Biochemist: The target is Activator of Hsp90 ATPase homologue 1/2-like C-terminal domain-containing protein, possibly just one domain, and the starting design is a 68-residue minibinder.

Target: MTAELDPARILKFDRLVRAPIDLVFEMFSDARHLDAWWGPDGFQNETHEMDFSVGGLWRYTMHGPDGKDWPNWIRYREITPPSRISYEHGGEMGEPAHFDGIITFGTEGDQTRVTMILIFPTQEARDATFKFGAIEGGKQTLARLDAYVSAIHSSS

Starting design: MSIREIISEIENSEEFERKLGWFGSFYPHRLKERLDEAEADGDDDEEELEEIREELEEMLEYLERLRQ

Predicted complex (target, then binder):
Amino acid sequence: MTAELDPARILKFDRLVRAPIDLVFEMFSDARHLDAWWGPDGFQNETHEMDFSVGGLWRYTMHGPDGKDWPNWIRYREITPPSRISYEHGGEMGEPAHFDGIITFGTEGDQTRVTMILIFPTQEARDATFKFGAIEGGKQTLARLDAYVSAIHSSS
Amino acid sequence: MSIREIISEIENSEEFERKLGWFGSFYPHRLKERLDEAEADGDDDEEELEEIREELEEMLEYLERLRQ
């Protein structure tokens, strides 16, 4: 139980991913993987720098299917392999983060339940992000993870 | 202003870009796909078009608050 999780300020989604926990966790640790699967359908990433460590920065551009580019940065707060990552997620460097994120990983049989929790600074920010499709975008993102890692797993 | 023109204006808003992060990349794209589907084959889905209009009204209200 986290005392800081106010339901009015969070969005949460999950997926049962067809791969073991250590492999699924690895998919978040390397830009080669993240550039391949991270984000909704039709979006592509170009990583500029990545330091997967506590306090480290992942800075990337998300290229939209319509040609528009979106700057992104993630700063890691906690990395506890294989079960948990927490981070801040923002757009422009030097601007405040849009939200904090927590990703948890749990074994269910030979598969992994991946849960993403997004924590917003206000209820208004959470509600706006919800209304603008964040749950569907998040579900697409986890479906891309599932497709990506299961292809690797089945070829091993 | 047409639905597509309003989506384009929202999509190019600096406030939208700075406040929503990569979810801001998704929303205009998702609306365009929904609009294309609602107008497919020349048979307009009036219920879906109305839902899109309602979402746009909420988004414009949000952007107006950000511009203060």

How does it sit?

Structural biologist: Every structure and effect on binding here is computed, not measured. The binder's third helix supplies most contacts: W22 meets target P40 and M62, F23 meets target F99, T129 and A134, and F26 lies across target P40, F43 and the helix around G137. Binder L20, Y27, M59 and Y62 surround target F132, while binder E17 pairs with target K68.

Biochemist: What is the predicted effect of N12L with K19Y?

Structural biologist: Neutral. In the first helix, position 12 loses a faint contact with target K68. In the second, position 19 goes from grazing target H98 to grazing E124. Neither new side chain finds much to grip, so the start remains the working design.

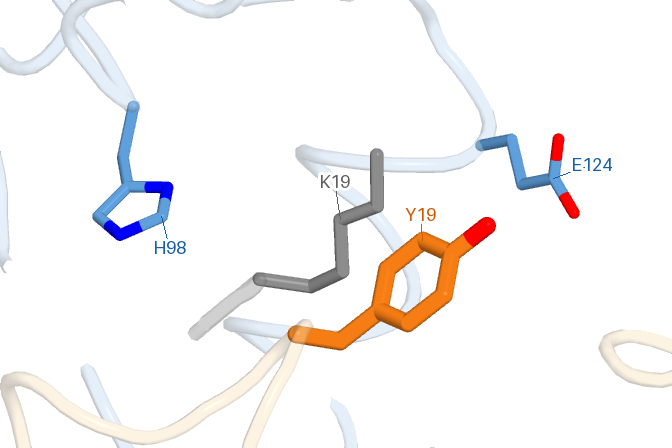
K19Y near target H98 and E124, with the old side chain gray, the new one orange and target residues blue. Here and below, any dashes link polar atoms that lie close in one sampled model; a bond that most other predictions lack is treated as absent in the text.

Biochemist: Are F26Q, E58D and R65S predicted to strengthen or weaken binding?

Structural biologist: To weaken it, and no reliable pose emerges. Positions 58 and 65, in the fourth helix, had no lasting target contact. That casts suspicion on replacing the broadly packed F26 ring with a polar amide.

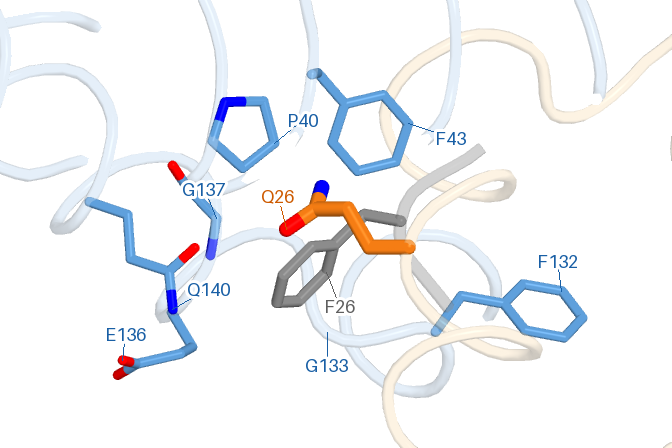
F26Q among target P40, F43, G137 and Q140.

Biochemist: Would E17P with Y62F bind more weakly than the working design, or more strongly?

Structural biologist: Probably neither; the predictions are roughly equal. Proline keeps the contact with target W70 but loses the K68 salt bridge. Phenylalanine stays on target A128 and trades F132 for K131. New packing by binder I10 and L63 on target F132 may compensate.

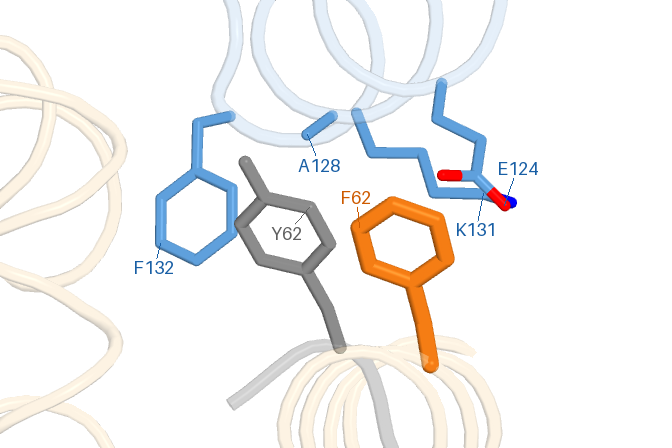
Y62F beside target A128, K131 and F132.

Biochemist: What is the computed effect of E17D, F26Y and Y27W?

Structural biologist: Neutral. Aspartate preserves the salt bridge to target K68, tyrosine keeps most of the old ring's packing and hydrogen-bonds to target Q140, and tryptophan still rests on target F132. Like replaces like, and none is kept.

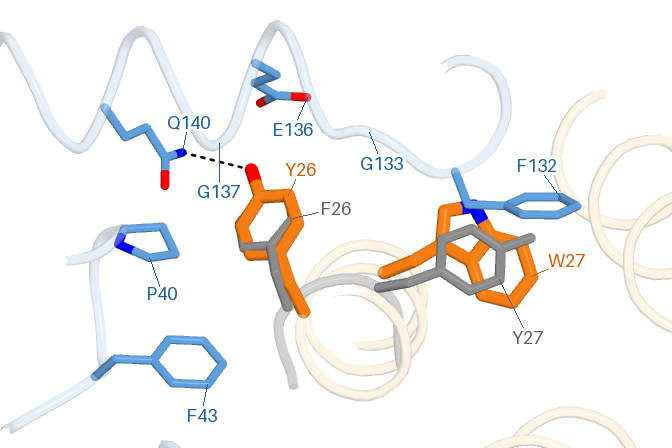
F26Y and Y27W near target P40, F43, F132 and Q140.

Biochemist: Do F16L and E17R strengthen or weaken predicted binding?

Structural biologist: They strengthen it greatly, and this becomes the working design. Both sit in the second helix. Leucine reaches target F132, whereas the phenylalanine had no stable contact. Arginine stays against target W70 but swaps the K68 pairing for a salt bridge to E92 and a hydrogen bond to the D69 backbone. A long, positive side chain plausibly suits that acidic neighborhood, though either replacement could be responsible.

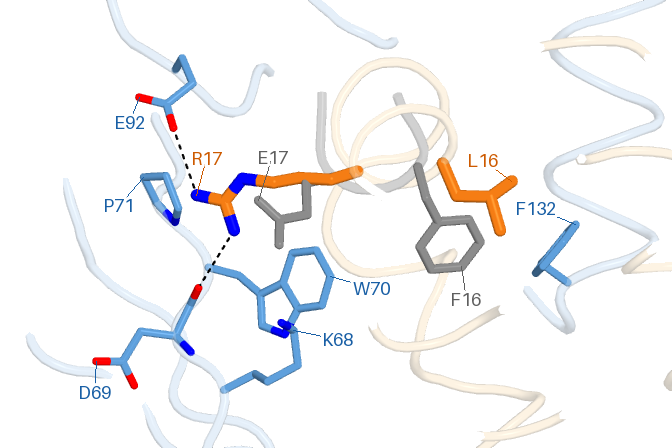
E17R and F16L with target K68, D69, W70, E92 and F132.

Biochemist: Would R17L with M59N be weaker or stronger?

Structural biologist: Weaker, the prediction says. Leucine cannot make arginine's polar bonds, and it leaves target W70 for F132. Asparagine at 59 still touches target F132, but is a more polar partner for that ring. Either could cost something.

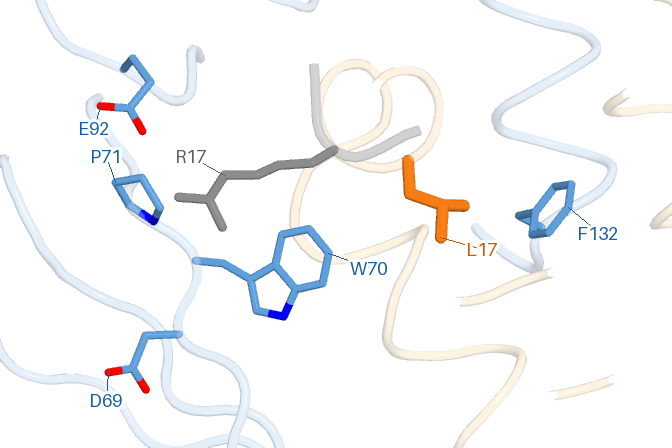
R17L with target D69, W70, E92 and F132.

Biochemist: What is the predicted effect of L20F, W22Y and E37A?

Structural biologist: Positive, so all three are carried forward. Position 20 still contacts target A128 and F132, position 22 still contacts target P40, F43, M62 and W70, and position 37 stays off the interface. The rings may fit better, but unchanged partners don't explain the gain.

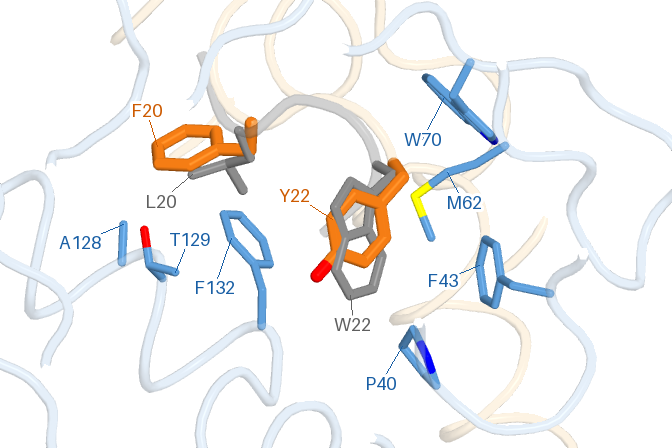
W22Y and L20F against target F43, M62, W70, A128 and F132.

Biochemist: Are K19R, G21A and F23W expected to strengthen or weaken binding?

Structural biologist: To weaken it sharply. Position 19 loses its backbone hydrogen bond to target H98, and alanine, replacing a loop glycine that only brushed that residue, now presses against it. Tryptophan keeps target T129 and A134 but exchanges F132 for G137. Crowding at 21 or 23 is a plausible cause.

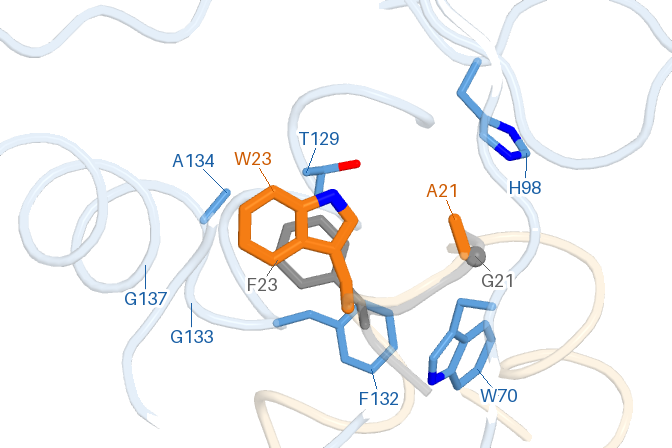
F23W and G21A near target H98, T129, F132 and A134.

Biochemist: Would R17H, F26N and Y27D give weaker binding, or stronger?

Structural biologist: Far weaker by prediction, with no trustworthy pose. Arginine had rested on target W70, phenylalanine on the P40 and F43 patch, and tyrosine on F132. Turning two neighboring rings into small polar groups probably removes essential packing.

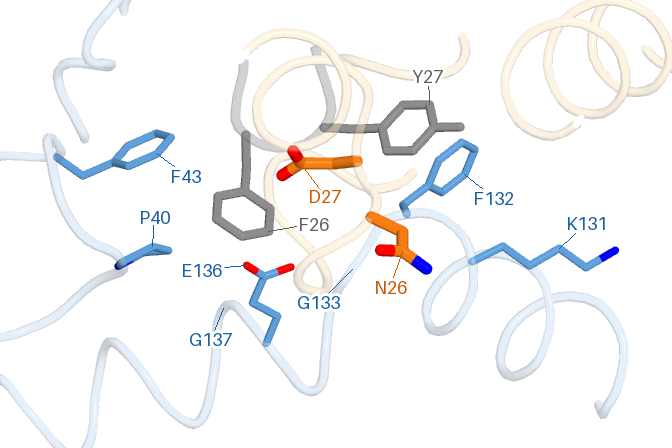
F26N and Y27D, with the variant laid onto the earlier design's pose, near target P40, F43 and F132.

Biochemist: What do F23Y, F26Y and M59I do to computed binding?

Structural biologist: The effect is strongly negative. Y23 loses target F132, Y26 again hydrogen-bonds to target Q140, and I59 keeps methionine's partners, target K131 and F132. Since F26Y appeared in a neutral variant, I suspect the hydroxyl at 23, in largely nonpolar surroundings, or the branched isoleucine.

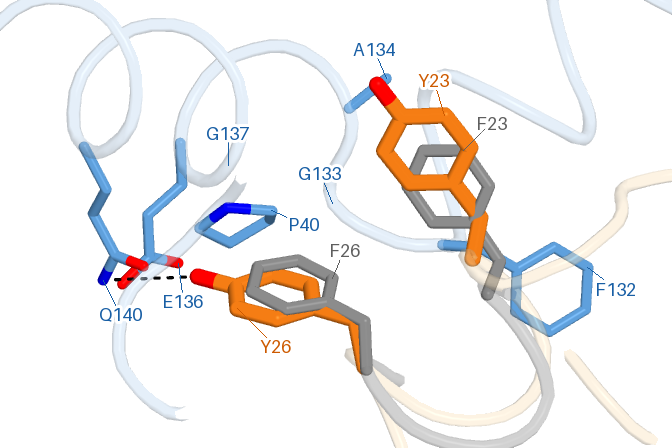
F26Y and F23Y near target P40, F132, A134 and Q140.

Biochemist: Are F26L, Y27I and L66N predicted to strengthen or weaken it?

Structural biologist: To weaken it considerably. Leucine holds target P40 and F43 but no longer reaches G133, E136 or G137. Isoleucine contacts target K131, F132 and G133, while position 66 loses only a glancing contact with target E124. Hydrophobicity alone seems insufficient; glycines leave an exposed surface that a flat ring may cover better.

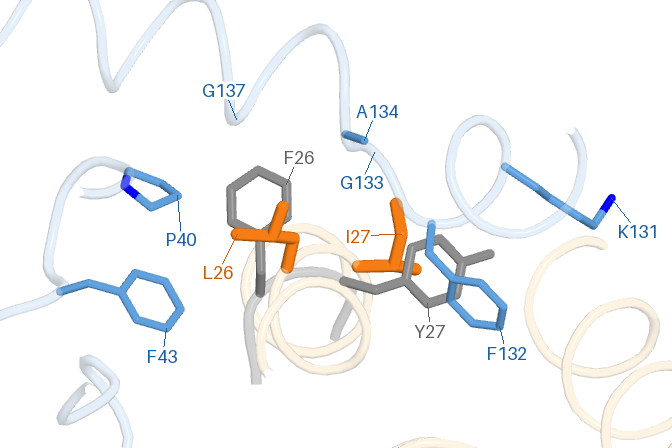
F26L and Y27I with target P40, F43, F132, G133 and G137.

Biochemist: Would K19H, F23M and H29N bind more weakly or more strongly?

Structural biologist: More strongly, as modelled, and this is the new working design. Histidine preserves the backbone bond to target H98, and N29 lets go of target P65. Methionine keeps target T129 and gains F99 in place of F132 and A134. Its flexibility may suit a spot where larger rings fared badly, though its contribution isn't isolated.

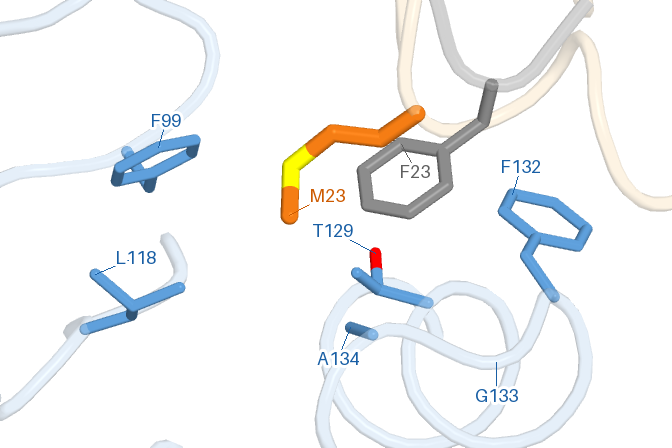
F23M among target F99, T129, F132 and A134.

Biochemist: What is the predicted effect of P28V, R30E and D41A?

Structural biologist: Positive, and all three third-helix replacements stay. Positions 28 and 41 have no persistent target contact before or after. Position 30 gives up target K131, F132 and G133 and merely skims Q140, while binder R17 gains a salt bridge to target E95. Removing a proline may steady the helix, but the contacts offer no clear explanation.

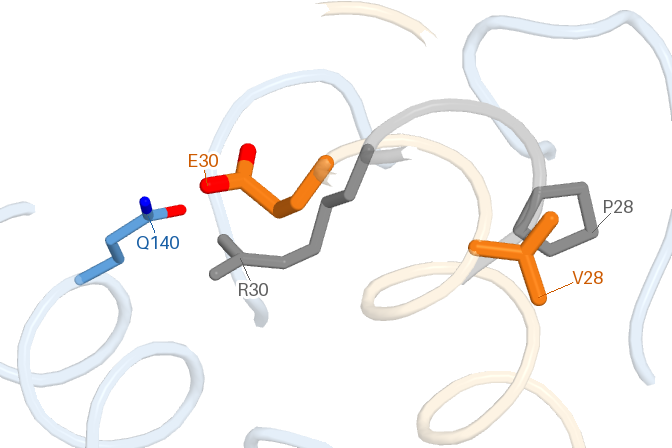
R30E and P28V near target Q140, with the old binder laid onto the new pose.

Biochemist: Do E11D, H19Y and G21A strengthen or weaken modelled binding?

Structural biologist: They weaken it greatly, and the binder sits differently. Positions 11 and 19 lose their backbone bonds to target K68 and H98, and tyrosine instead meets target D41, F43 and P65. A21 makes no lasting contact. Both G21A variants fare poorly, hinting that the loop needs glycine's flexibility.

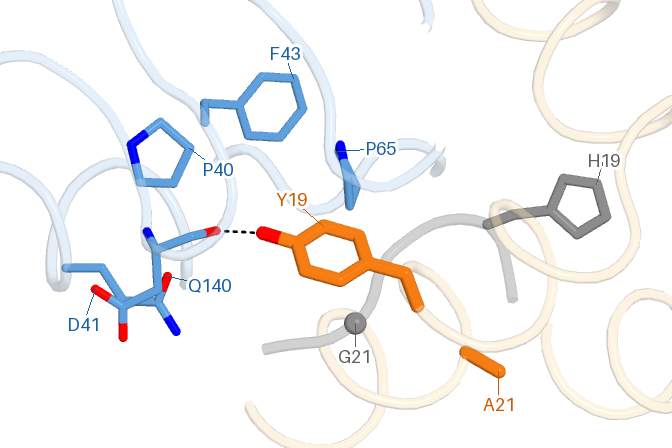
H19Y and G21A near target D41, F43 and P65, with the old binder laid onto the new pose.

Biochemist: Would Y27A with Y62F be weaker or stronger?

Structural biologist: Much weaker, according to the prediction. Alanine still touches target F132, but with only a methyl group. F62 keeps target E124 and A128 and loses F132. Y62F was tolerated in an earlier combination, so losing the ring at 27 is the likelier cause.

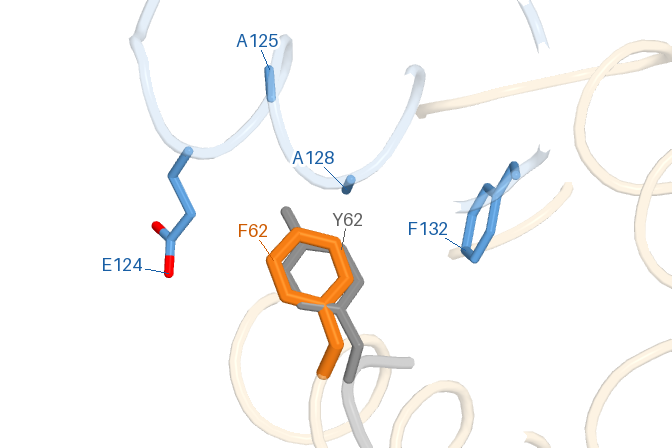
Y62F beside target E124, A128 and F132.

Biochemist: What is the computed effect of S8E, D44E and E58D?

Structural biologist: Neutral, so the working design stands. Positions 8 and 44 remain off the interface. In the fourth helix, the shorter acid at 58 keeps the salt bridge to target K131 and also lies against it.

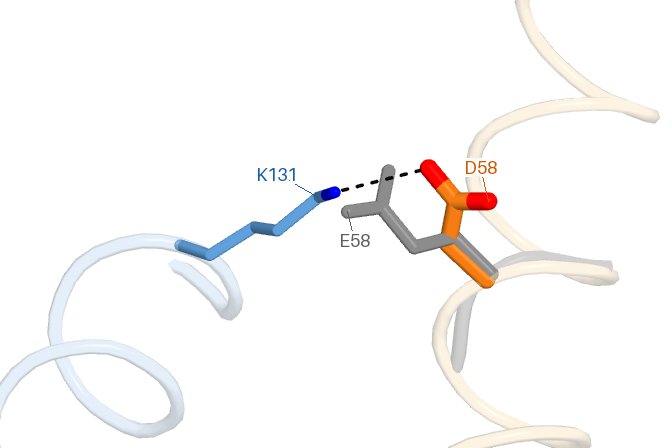
E58D beside target K131.

Biochemist: Are E9R, E54S and R67K predicted to strengthen or weaken binding?

Structural biologist: Neither; it stays about the same. These positions, in the first and fourth helices, have no regular target contact in either form, which probably explains why even a charge reversal is tolerated.

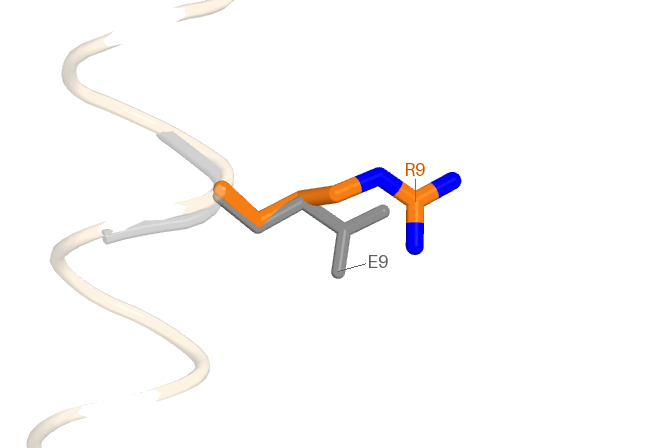
E9R, with no target residue close enough to be drawn.

Biochemist: Would D44E and E58D, without S8E, be weaker or stronger?

Structural biologist: Predicted binding roughly equals the working design's, so neither is kept. E44 stays clear of the target, and D58 again pairs with target K131. Either acid seems to serve there, and S8E makes no evident difference.

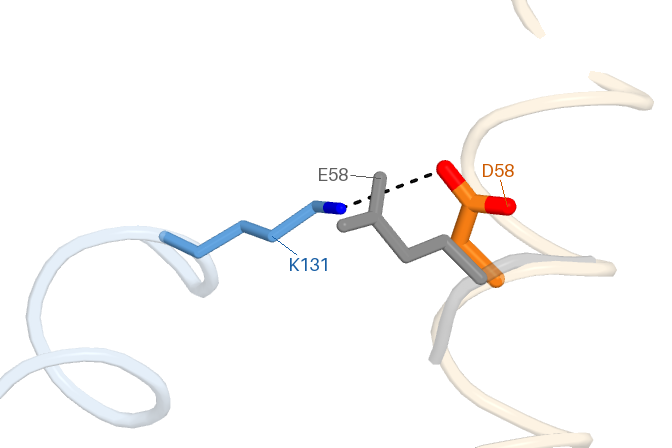
E58D with target K131.

Biochemist: Which design is best overall?

Structural biologist: The one combining F16L, E17R, K19H, L20F, W22Y, F23M, P28V, H29N, R30E, E37A and D41A. Its interface is confidently modelled, and it is predicted to bind far better than the start.

Final design: MSIREIISEIENSEELRRHFGYMGSFYVNELKERLDAAEAAGDDDEEELEEIREELEEMLEYLERLRQ

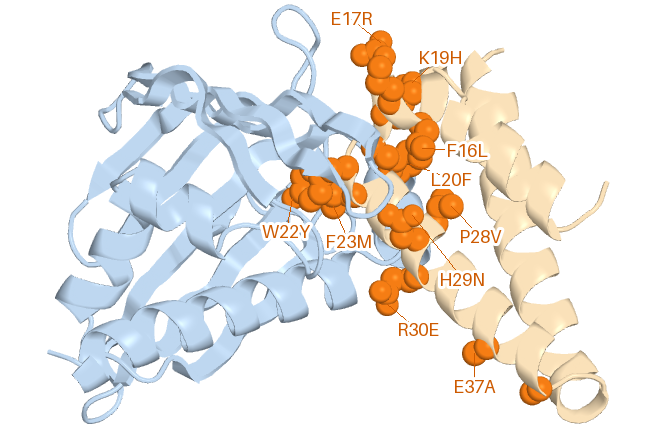
The final complex, with the target pale blue, the binder pale orange and side chains that differ from the start as orange spheres.

Biochemist: So what does this target want from a binder?

Structural biologist: The predictions favor a largely aromatic core. Binder F26 spans target P40, F43 and the helix around G137, Y22 lies among target F43, M62 and W70, and F20, Y27, M59 and Y62 gather around target F132. Flexible M23 fits against target F99 and A134.

Around that core, they favor arginine at binder 17 for target W70, E92 and E95, and an acid at 58 for target K131. Binder R18 also pairs with target E95, H19's backbone bonds to target H98, and S25 hydrogen-bonds to target W70.

They disfavor variants that remove the ring at binder 26 or 27, enlarge the ring at 23, or replace G21 or M59. Those replacements always came with others, so each position's role is an inference.